Biochemist: The target is 7,8-dihydroneopterin aldolase from Bacteroidales: MVKKQSMTITQSRIHLHDMRFYAYHGVIEQERRVGGEYIVSLCVDADLSRPVVSDSVNDTLNYAELYRVVAKEMSQPSCLLEHVAGRIGQRVLDNFPQVKTLNVRVTKCNPPMGADCKGASVEMTIER

The starting design is a 74-residue minibinder: GRSREQEELRRYYLRYNKRRFSRFLRYKRRQGDADDDDFEKVAKITSLEQVEEFFEEIKEDYLEYLRYRRRYRR

The predicted pose of the binder on its target:
Amino acid sequence: MVKKQSMTITQSRIHLHDMRFYAYHGVIEQERRVGGEYIVSLCVDADLSRPVVSDSVNDTLNYAELYRVVAKEMSQPSCLLEHVAGRIGQRVLDNFPQVKTLNVRVTKCNPPMGADCKGASVEMTIER
Amino acid sequence: GRSREQEELRRYYLRYNKRRFSRFLRYKRRQGDADDDDFEKVAKITSLEQVEEFFEEIKEDYLEYLRYRRRYRR
């Protein structure tokens, strides 16, 4: 069994990289009716010391549950990217009490100003 | 003003959507699922209302195409 000197984990995070959505956010009516492509990246700070030792799924944050929270918020249109990013952050804090800090980035891939770019993003770091 | 900006946005959305619909139709044609009548329909779009109507017709297939494109385009 284990009698070992422990390592100390001082920080740990779970990332959901570049989750892709088709959504209907925007102030402009065409955006809300026809929709567009969006990318959401989420990073949550959580203590992962326990599952590192136990190897138990019950001791960690469930990636699929995090994704489902993001997907639900992305399915409800907002006028502003800031608003949907805020809703994602709030819902993650509400549903996962063990999360103290998170970072969320929401990208609209084809913003309506016709810029030759991959998209426009809002990014927030949110603390409880 | 505002009316000039609204017309510029309208023209932008017409151009943007017709381009992405055509790209989708080229994919469907490679699969044997679209023909010249489909492309003509897109070419005849001149209003945002027609964009919305066309999108509603193709929506399920278009969203599936996007999932396929993302999985196999690297």
């Amino acid at each position: 069994m284990v009698k070992k000197q422990s390592m100390t984990i001082t920080q740990s995070r779970i990332h959901l990289h570049d989750m892709r959505f088709y959504a209907y956010h925007g102030v402009i009516e065409q955006e809300r009716r026809v929709g567009g492509e969006y990318i959401v990246s989420l990073c949550v700070d959580a203590d992962l010391s326990r599952p590192v030792v136990s190897d138990s799924v019950n001791d960690t944050l469930n990636y699929a549950e995090l994704y489902r929270v993001v997907a639900k918020e992305m399915s409800q249109p907002s006028c502003l990217l800031e608003h949907v990013a805020g809703r994602i952050g709030q819902r993650v804090l509400d549903n996962f009490p063990q999360v103290k800090t998170l970072n969320v980035r929401v990208t609209k891939c084809n913003p309506p100003m016709g810029a030759d770019c991959k998209g426009a993003s809002v990014e927030m770091t949110i603390e409880r | 003003g505002r009316s000039r900006e609204q017309e510029e946005l309208r023209r932008y959305y017409l151009r943007y959507n017709k381009r992405r619909f055509s790209r989708f139709l080229r994919y469907k044609r490679r699969q044997g699922d679209a023909d010249d009548d489909d492309f003509e329909k897109v070419a005849k779009i001149t209003s945002l209302e027609q964009v919305e109507e066309f999108f509603e017709e193709i929506k399920e297939d278009y969203l599936e195409y996007l999932r396929y494109r993302r999985r196999y385009r690297r």

How does it sit?

Structural biologist: All structures and outcomes here are computed, with no measurements behind them. On binder helix 1, Tyr12 and Tyr16 meet the target loop around Pro111, Tyr13 lies against target Ile28, and Arg20 hydrogen-bonds to target Tyr22. Helix 3 covers target Val34 and Tyr22, between salt bridges to target Arg33 and Glu37.

Biochemist: Binder Tyr13 hydrogen-bonds to target Glu31, Tyr62 grazes target Tyr22, and Arg70 rests on the target's own Arg20. How does a design with Y13F, Y62A and R70I fare against the start?

Structural biologist: It is predicted to fare worse. No reliable pose emerges to explain why, and the start remains the working design.

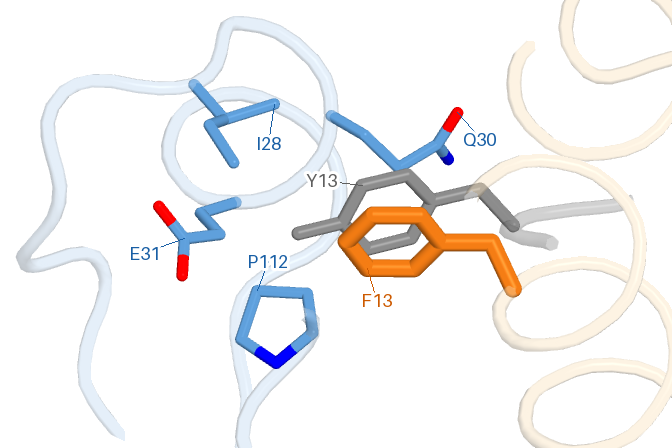
Y13F near target Ile28, Gln30, Glu31 and Pro112, with the old side chain gray, the new orange and target residues blue. Each close-up shows one of several predicted models, with close polar atoms joined by dashes; the text follows the consensus of the predictions, so the two can differ.

Biochemist: Binder Glu52 pairs with target Arg33, and Arg69 with target Glu37. Is binding better with E52L, R69E and R70K?

Structural biologist: No, it is modelled as about the same. Both salt bridges go, but Leu52 contacts target Arg33 and Val34, and binder Val51 also reaches that valine. Nonpolar packing may compensate.

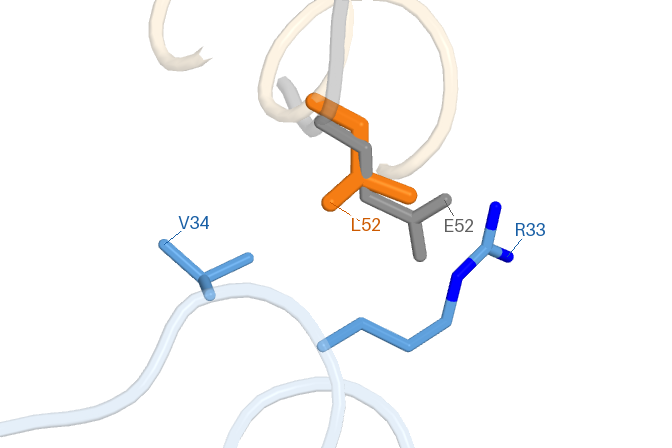
E52L beside target Arg33 and Val34.

Biochemist: Binder Val51 skims target Gln30 and Val34, while Phe55 presses against target Tyr22 and Val34. True or false: with V51R and F55I, the binder no longer binds as well.

Structural biologist: True, predicted binding is far worse, with no dependable placement. Crowding by arginine or loss of the ring could be responsible.

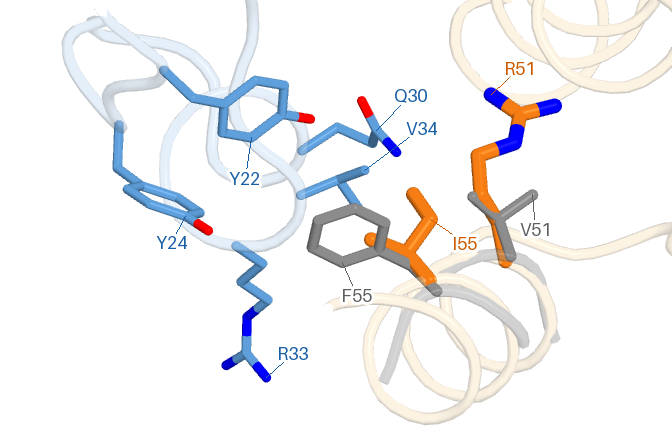
F55I and V51R laid onto the earlier pose, with target Tyr22, Tyr24, Gln30, Arg33 and Val34.

Biochemist: Binder Leu48 just reaches target Gln30, and Arg74 has no regular partner. How would a design carrying L48F and R74H fare?

Structural biologist: Likely on par with the working design. Phe48 spreads over target Gln30, Arg33 and Val34 without evident benefit, and His74 stays free.

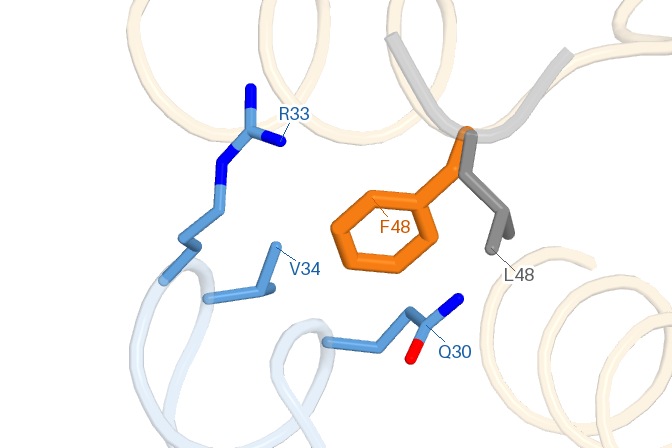
L48F with target Gln30, Arg33 and Val34.

Biochemist: Binder Glu56 brushes target Arg33, and Arg70 meets target Arg20. True or false: E56L with R70K would boost affinity.

Structural biologist: False; computed affinity stays level. Leu56 finds no lasting contact, and Lys70 lies against target Arg20, apparently substituting for the similarly charged arginine.

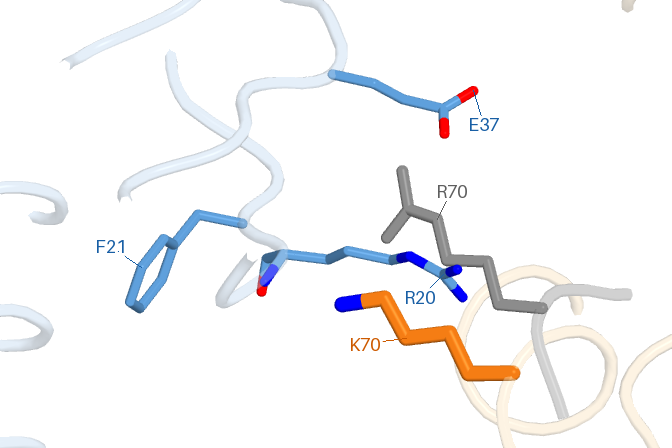
R70K near target Arg20, Phe21 and Glu37.

Biochemist: Binder Tyr13 covers target Ile28, Tyr16 hydrogen-bonds to target Asn110, and Phe55 covers target Val34. Does a design with Y13T, Y16Q and F55L bind less well?

Structural biologist: Yes, less well by prediction, and its position is uncertain. Removing these rings together probably sacrifices too much packing surface.

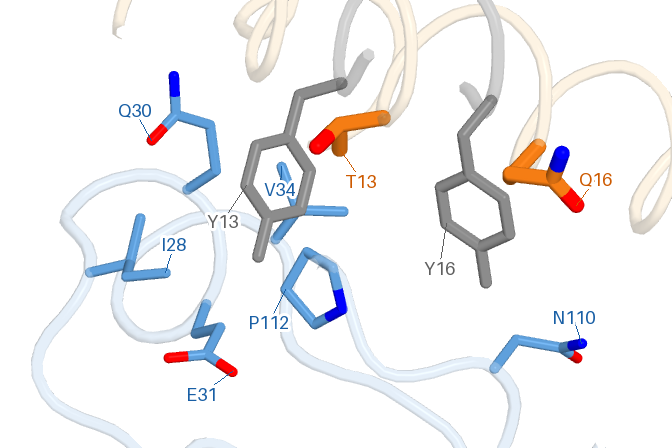
Y13T and Y16Q with target Ile28, Gln30, Glu31, Val34, Asn110 and Pro112.

Biochemist: Binder Leu9 grazes target Ile28 and Pro112, and Tyr12 hydrogen-bonds to the backbone of target Pro111. How do L9A and Y12F fare, together with F55M beside target Val34?

Structural biologist: They are predicted to fare worse. Without a trustworthy pose, I cannot tell whether the missing hydroxyl or reduced packing matters.

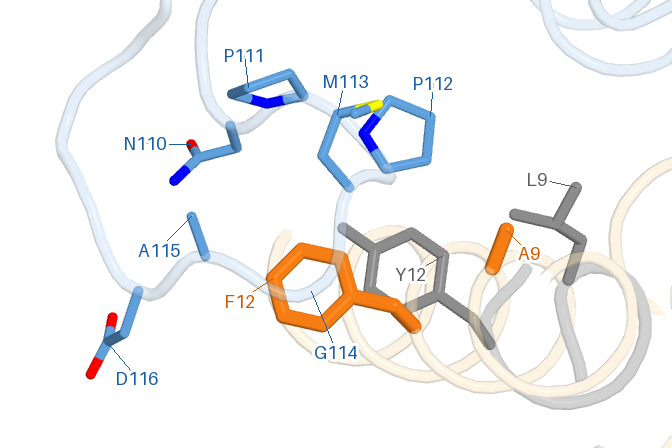
Y12F and L9A beside target Asn110 through Asp116.

Biochemist: E52D shortens the partner of target Arg33, and R74N changes the binder's unengaged end. Is binding better?

Structural biologist: No, it is modelled as worse, with no settled arrangement. Aspartate keeps the charge but may lack the reach to pack well.

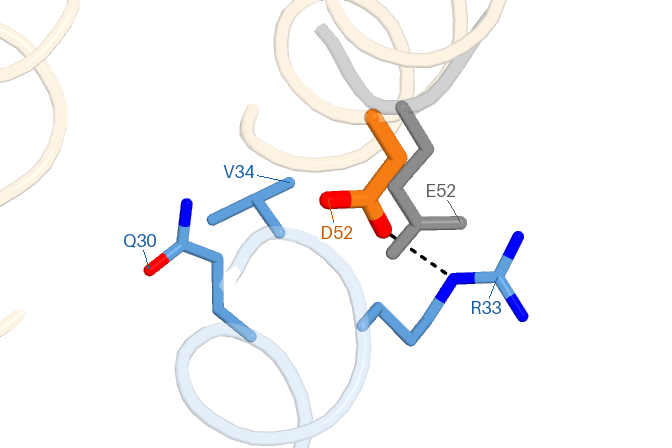
E52D near target Gln30, Arg33 and Val34.

Biochemist: L48I, E52Q and R70M alter the neighbours of target Gln30, Arg33 and Arg20, respectively. True or false: this design no longer binds as well.

Structural biologist: True, it is expected to bind less well. Its placement is unresolved, so contacts offer no explanation.

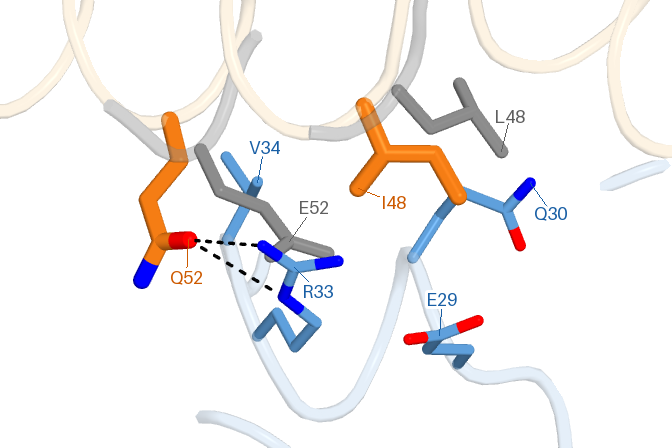
E52Q and L48I with target Glu29, Gln30, Arg33 and Val34.

Biochemist: Binder Tyr13 hydrogen-bonds to target Glu31, whereas Gln50 has no steady partner. How would Y13F with Q50E fare?

Structural biologist: Likely on par with the working design, still the start. Phe13 keeps the packing against target Ile28, Gln30, Glu31 and Pro112, suggesting that the hydroxyl is dispensable.

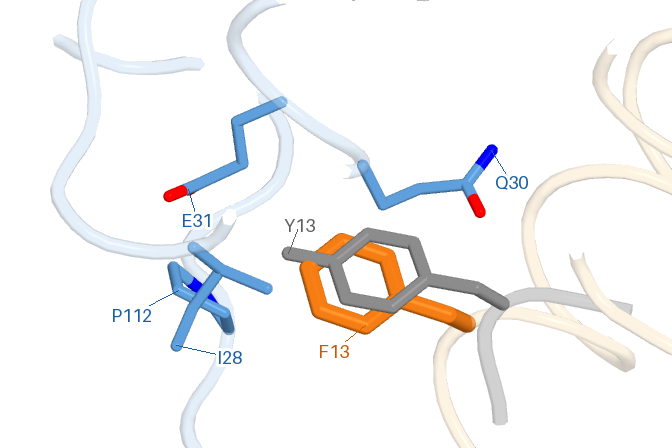
Y13F among target Ile28, Gln30, Glu31 and Pro112.

Biochemist: Binder Tyr13 occupies that same patch, and Arg70 touches target Arg20. True or false: Y13F with R70W would boost affinity.

Structural biologist: True, predicted affinity rises greatly, and this becomes the working design. Phe13 holds its patch, while Trp70 lies across target Arg20, Phe21, Tyr22 and Glu37, hydrogen-bonding to that glutamate. Since Y13F made little difference alongside Q50E, the broad indole and its NH donor are a plausible explanation, though R70W is not seen alone.

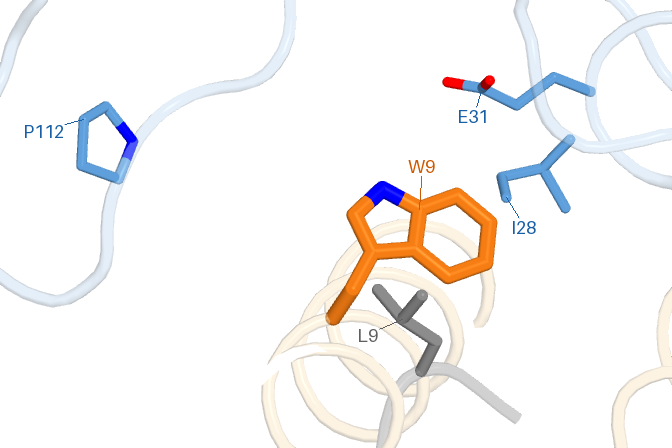
Biochemist: And the separate design made from the start, with L9W and Y16T, replacing a light touch on target Ile28 and Pro112 and a hydrogen bond to target Asn110? Does it bind less well than the start?

Structural biologist: Yes, less well in the prediction, without a credible pose. Added bulk at position 9 or the lost ring at 16 might explain it. In the order of designs, this one comes just before Y13F with R70W, the pair that is carried forward.

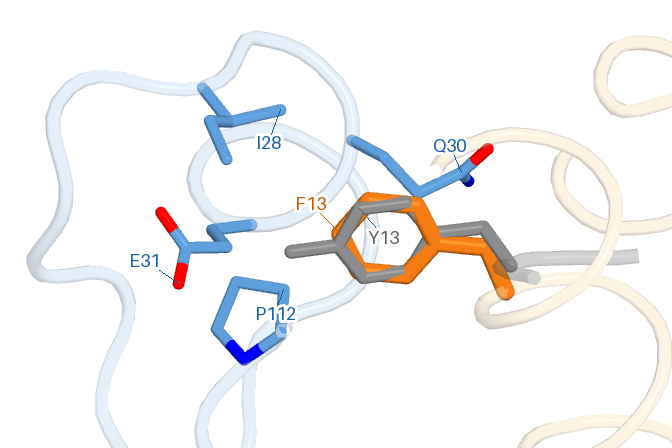
The preceding close-up shows L9W with target Ile28, Glu31 and Pro112, and this one shows Y13F with those residues and target Gln30.

Biochemist: Binder Tyr12 now hydrogen-bonds to the backbone of target Asn110 and Pro111, Glu52 pairs with target Arg33, and Leu66 touches target Tyr22 and Glu37. How does adding Y12E, E52V and L66V fare?

Structural biologist: It is predicted to fare better, and all three join the working design. The binder shifts: Glu12 disengages, Val52 nestles against target Gln30, Arg33 and Val34, and Val66 retains target Glu37. Binder Phe13 trades target Pro112 for Val34, binder Arg20 regains a hydrogen bond to the backbone of target Gly35, and binder Lys59 loses one to target Tyr24. The new seating may fit better, but no single mutation can be credited.

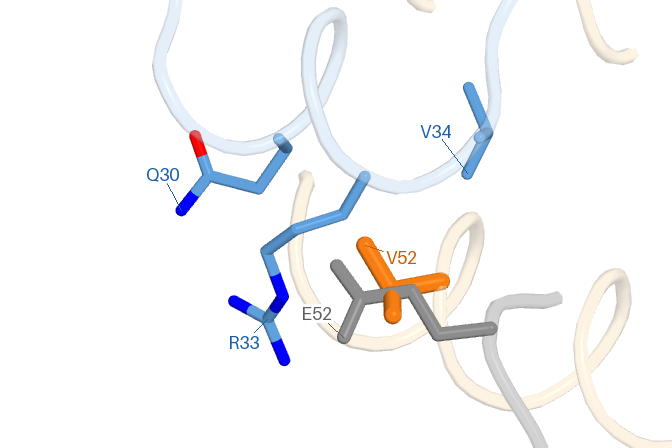
E52V with target Gln30, Arg33 and Val34.

Biochemist: Binder Tyr16 rests on target Asn110 and Pro111, Leu48 on target Gln30, and Arg73 on the like-charged target Arg20. Is binding better with Y16N, L48A and R73G?

Structural biologist: No, it is computed to be about the same. Asn16 only grazes target Pro111, Ala48 still meets target Gln30, and Gly73 loses contact. Reduced repulsion might offset lost packing.

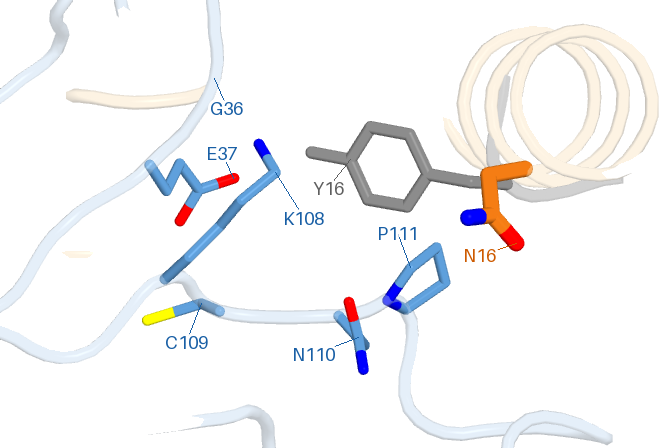
Y16N near target Gly36, Glu37 and Lys108 through Pro111.

Biochemist: Binder Asn17, Arg23 and Glu56 lightly touch target Val34, Pro111 and Arg33, respectively. True or false: with N17A, R23N and E56D, the binder no longer binds as well.

Structural biologist: False; it is predicted to bind just as well. None of the replacements holds a contact, and other contacts rearrange, so these positions seem peripheral. The working design is unchanged.

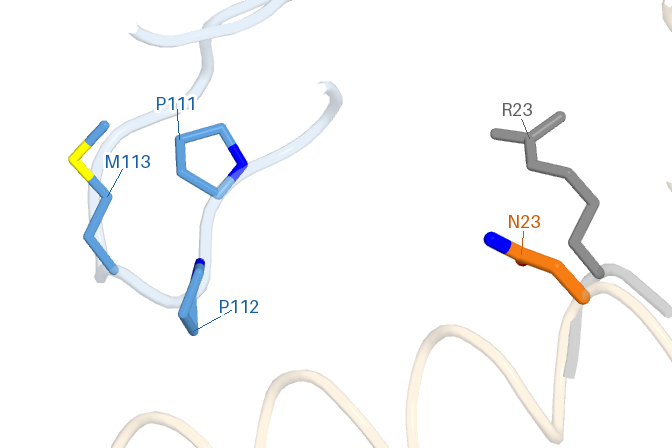
R23N beside target Pro111, Pro112 and Met113.

Biochemist: Binder Arg19 leans on target Met113, and Val66 on target Glu37. How would R19H with V66H fare?

Structural biologist: Likely worse than the working design. His66 touches target Tyr22 and hydrogen-bonds to target Glu37, but His19 disengages and binder Trp70 loses target Tyr22. Those losses may outweigh the new bond.

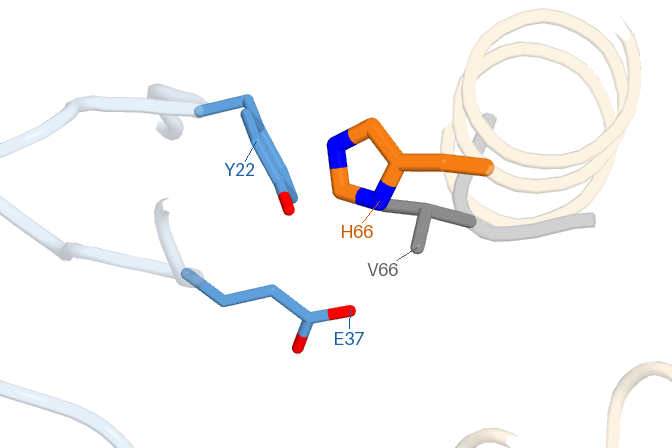
V66H with target Tyr22 and Glu37.

Biochemist: Which design is best overall?

Structural biologist: The one carrying Y12E, Y13F, E52V, L66V and R70W, predicted to be far better than the start, with a confidently modelled interface: GRSREQEELRREFLRYNKRRFSRFLRYKRRQGDADDDDFEKVAKITSLEQVVEFFEEIKEDYLEYVRYRWRYRR

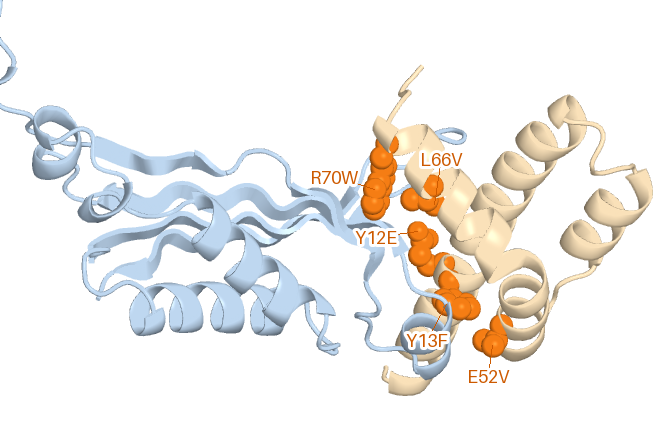
The final complex, with the target pale blue, the binder pale orange and side chains that differ from the start as orange spheres.

Biochemist: What does this target want from a binder?

Structural biologist: The predictions favor tryptophan at binder position 70, spanning the target strands at Tyr22 and Glu37, and an aromatic ring at 13 against target Ile28. Near target Val34, they favor keeping Phe55, since every design replacing it does worse, although always with other mutations. Position 52 accepts nonpolar valine or leucine, so its salt bridge appears optional, while designs with aspartate or glutamine there fall behind.

Around these, the best design keeps binder Arg20 hydrogen-bonded to target Tyr22 and Gly35, Leu63 on target Tyr22, Arg19 on target Met113, and a compact Val66 and charged Arg69 at target Glu37. The predictions caution against arginine at 51 combined with loss of Phe55, against removing several interface rings at once, and against gaining a hydrogen bond at the expense of existing packing.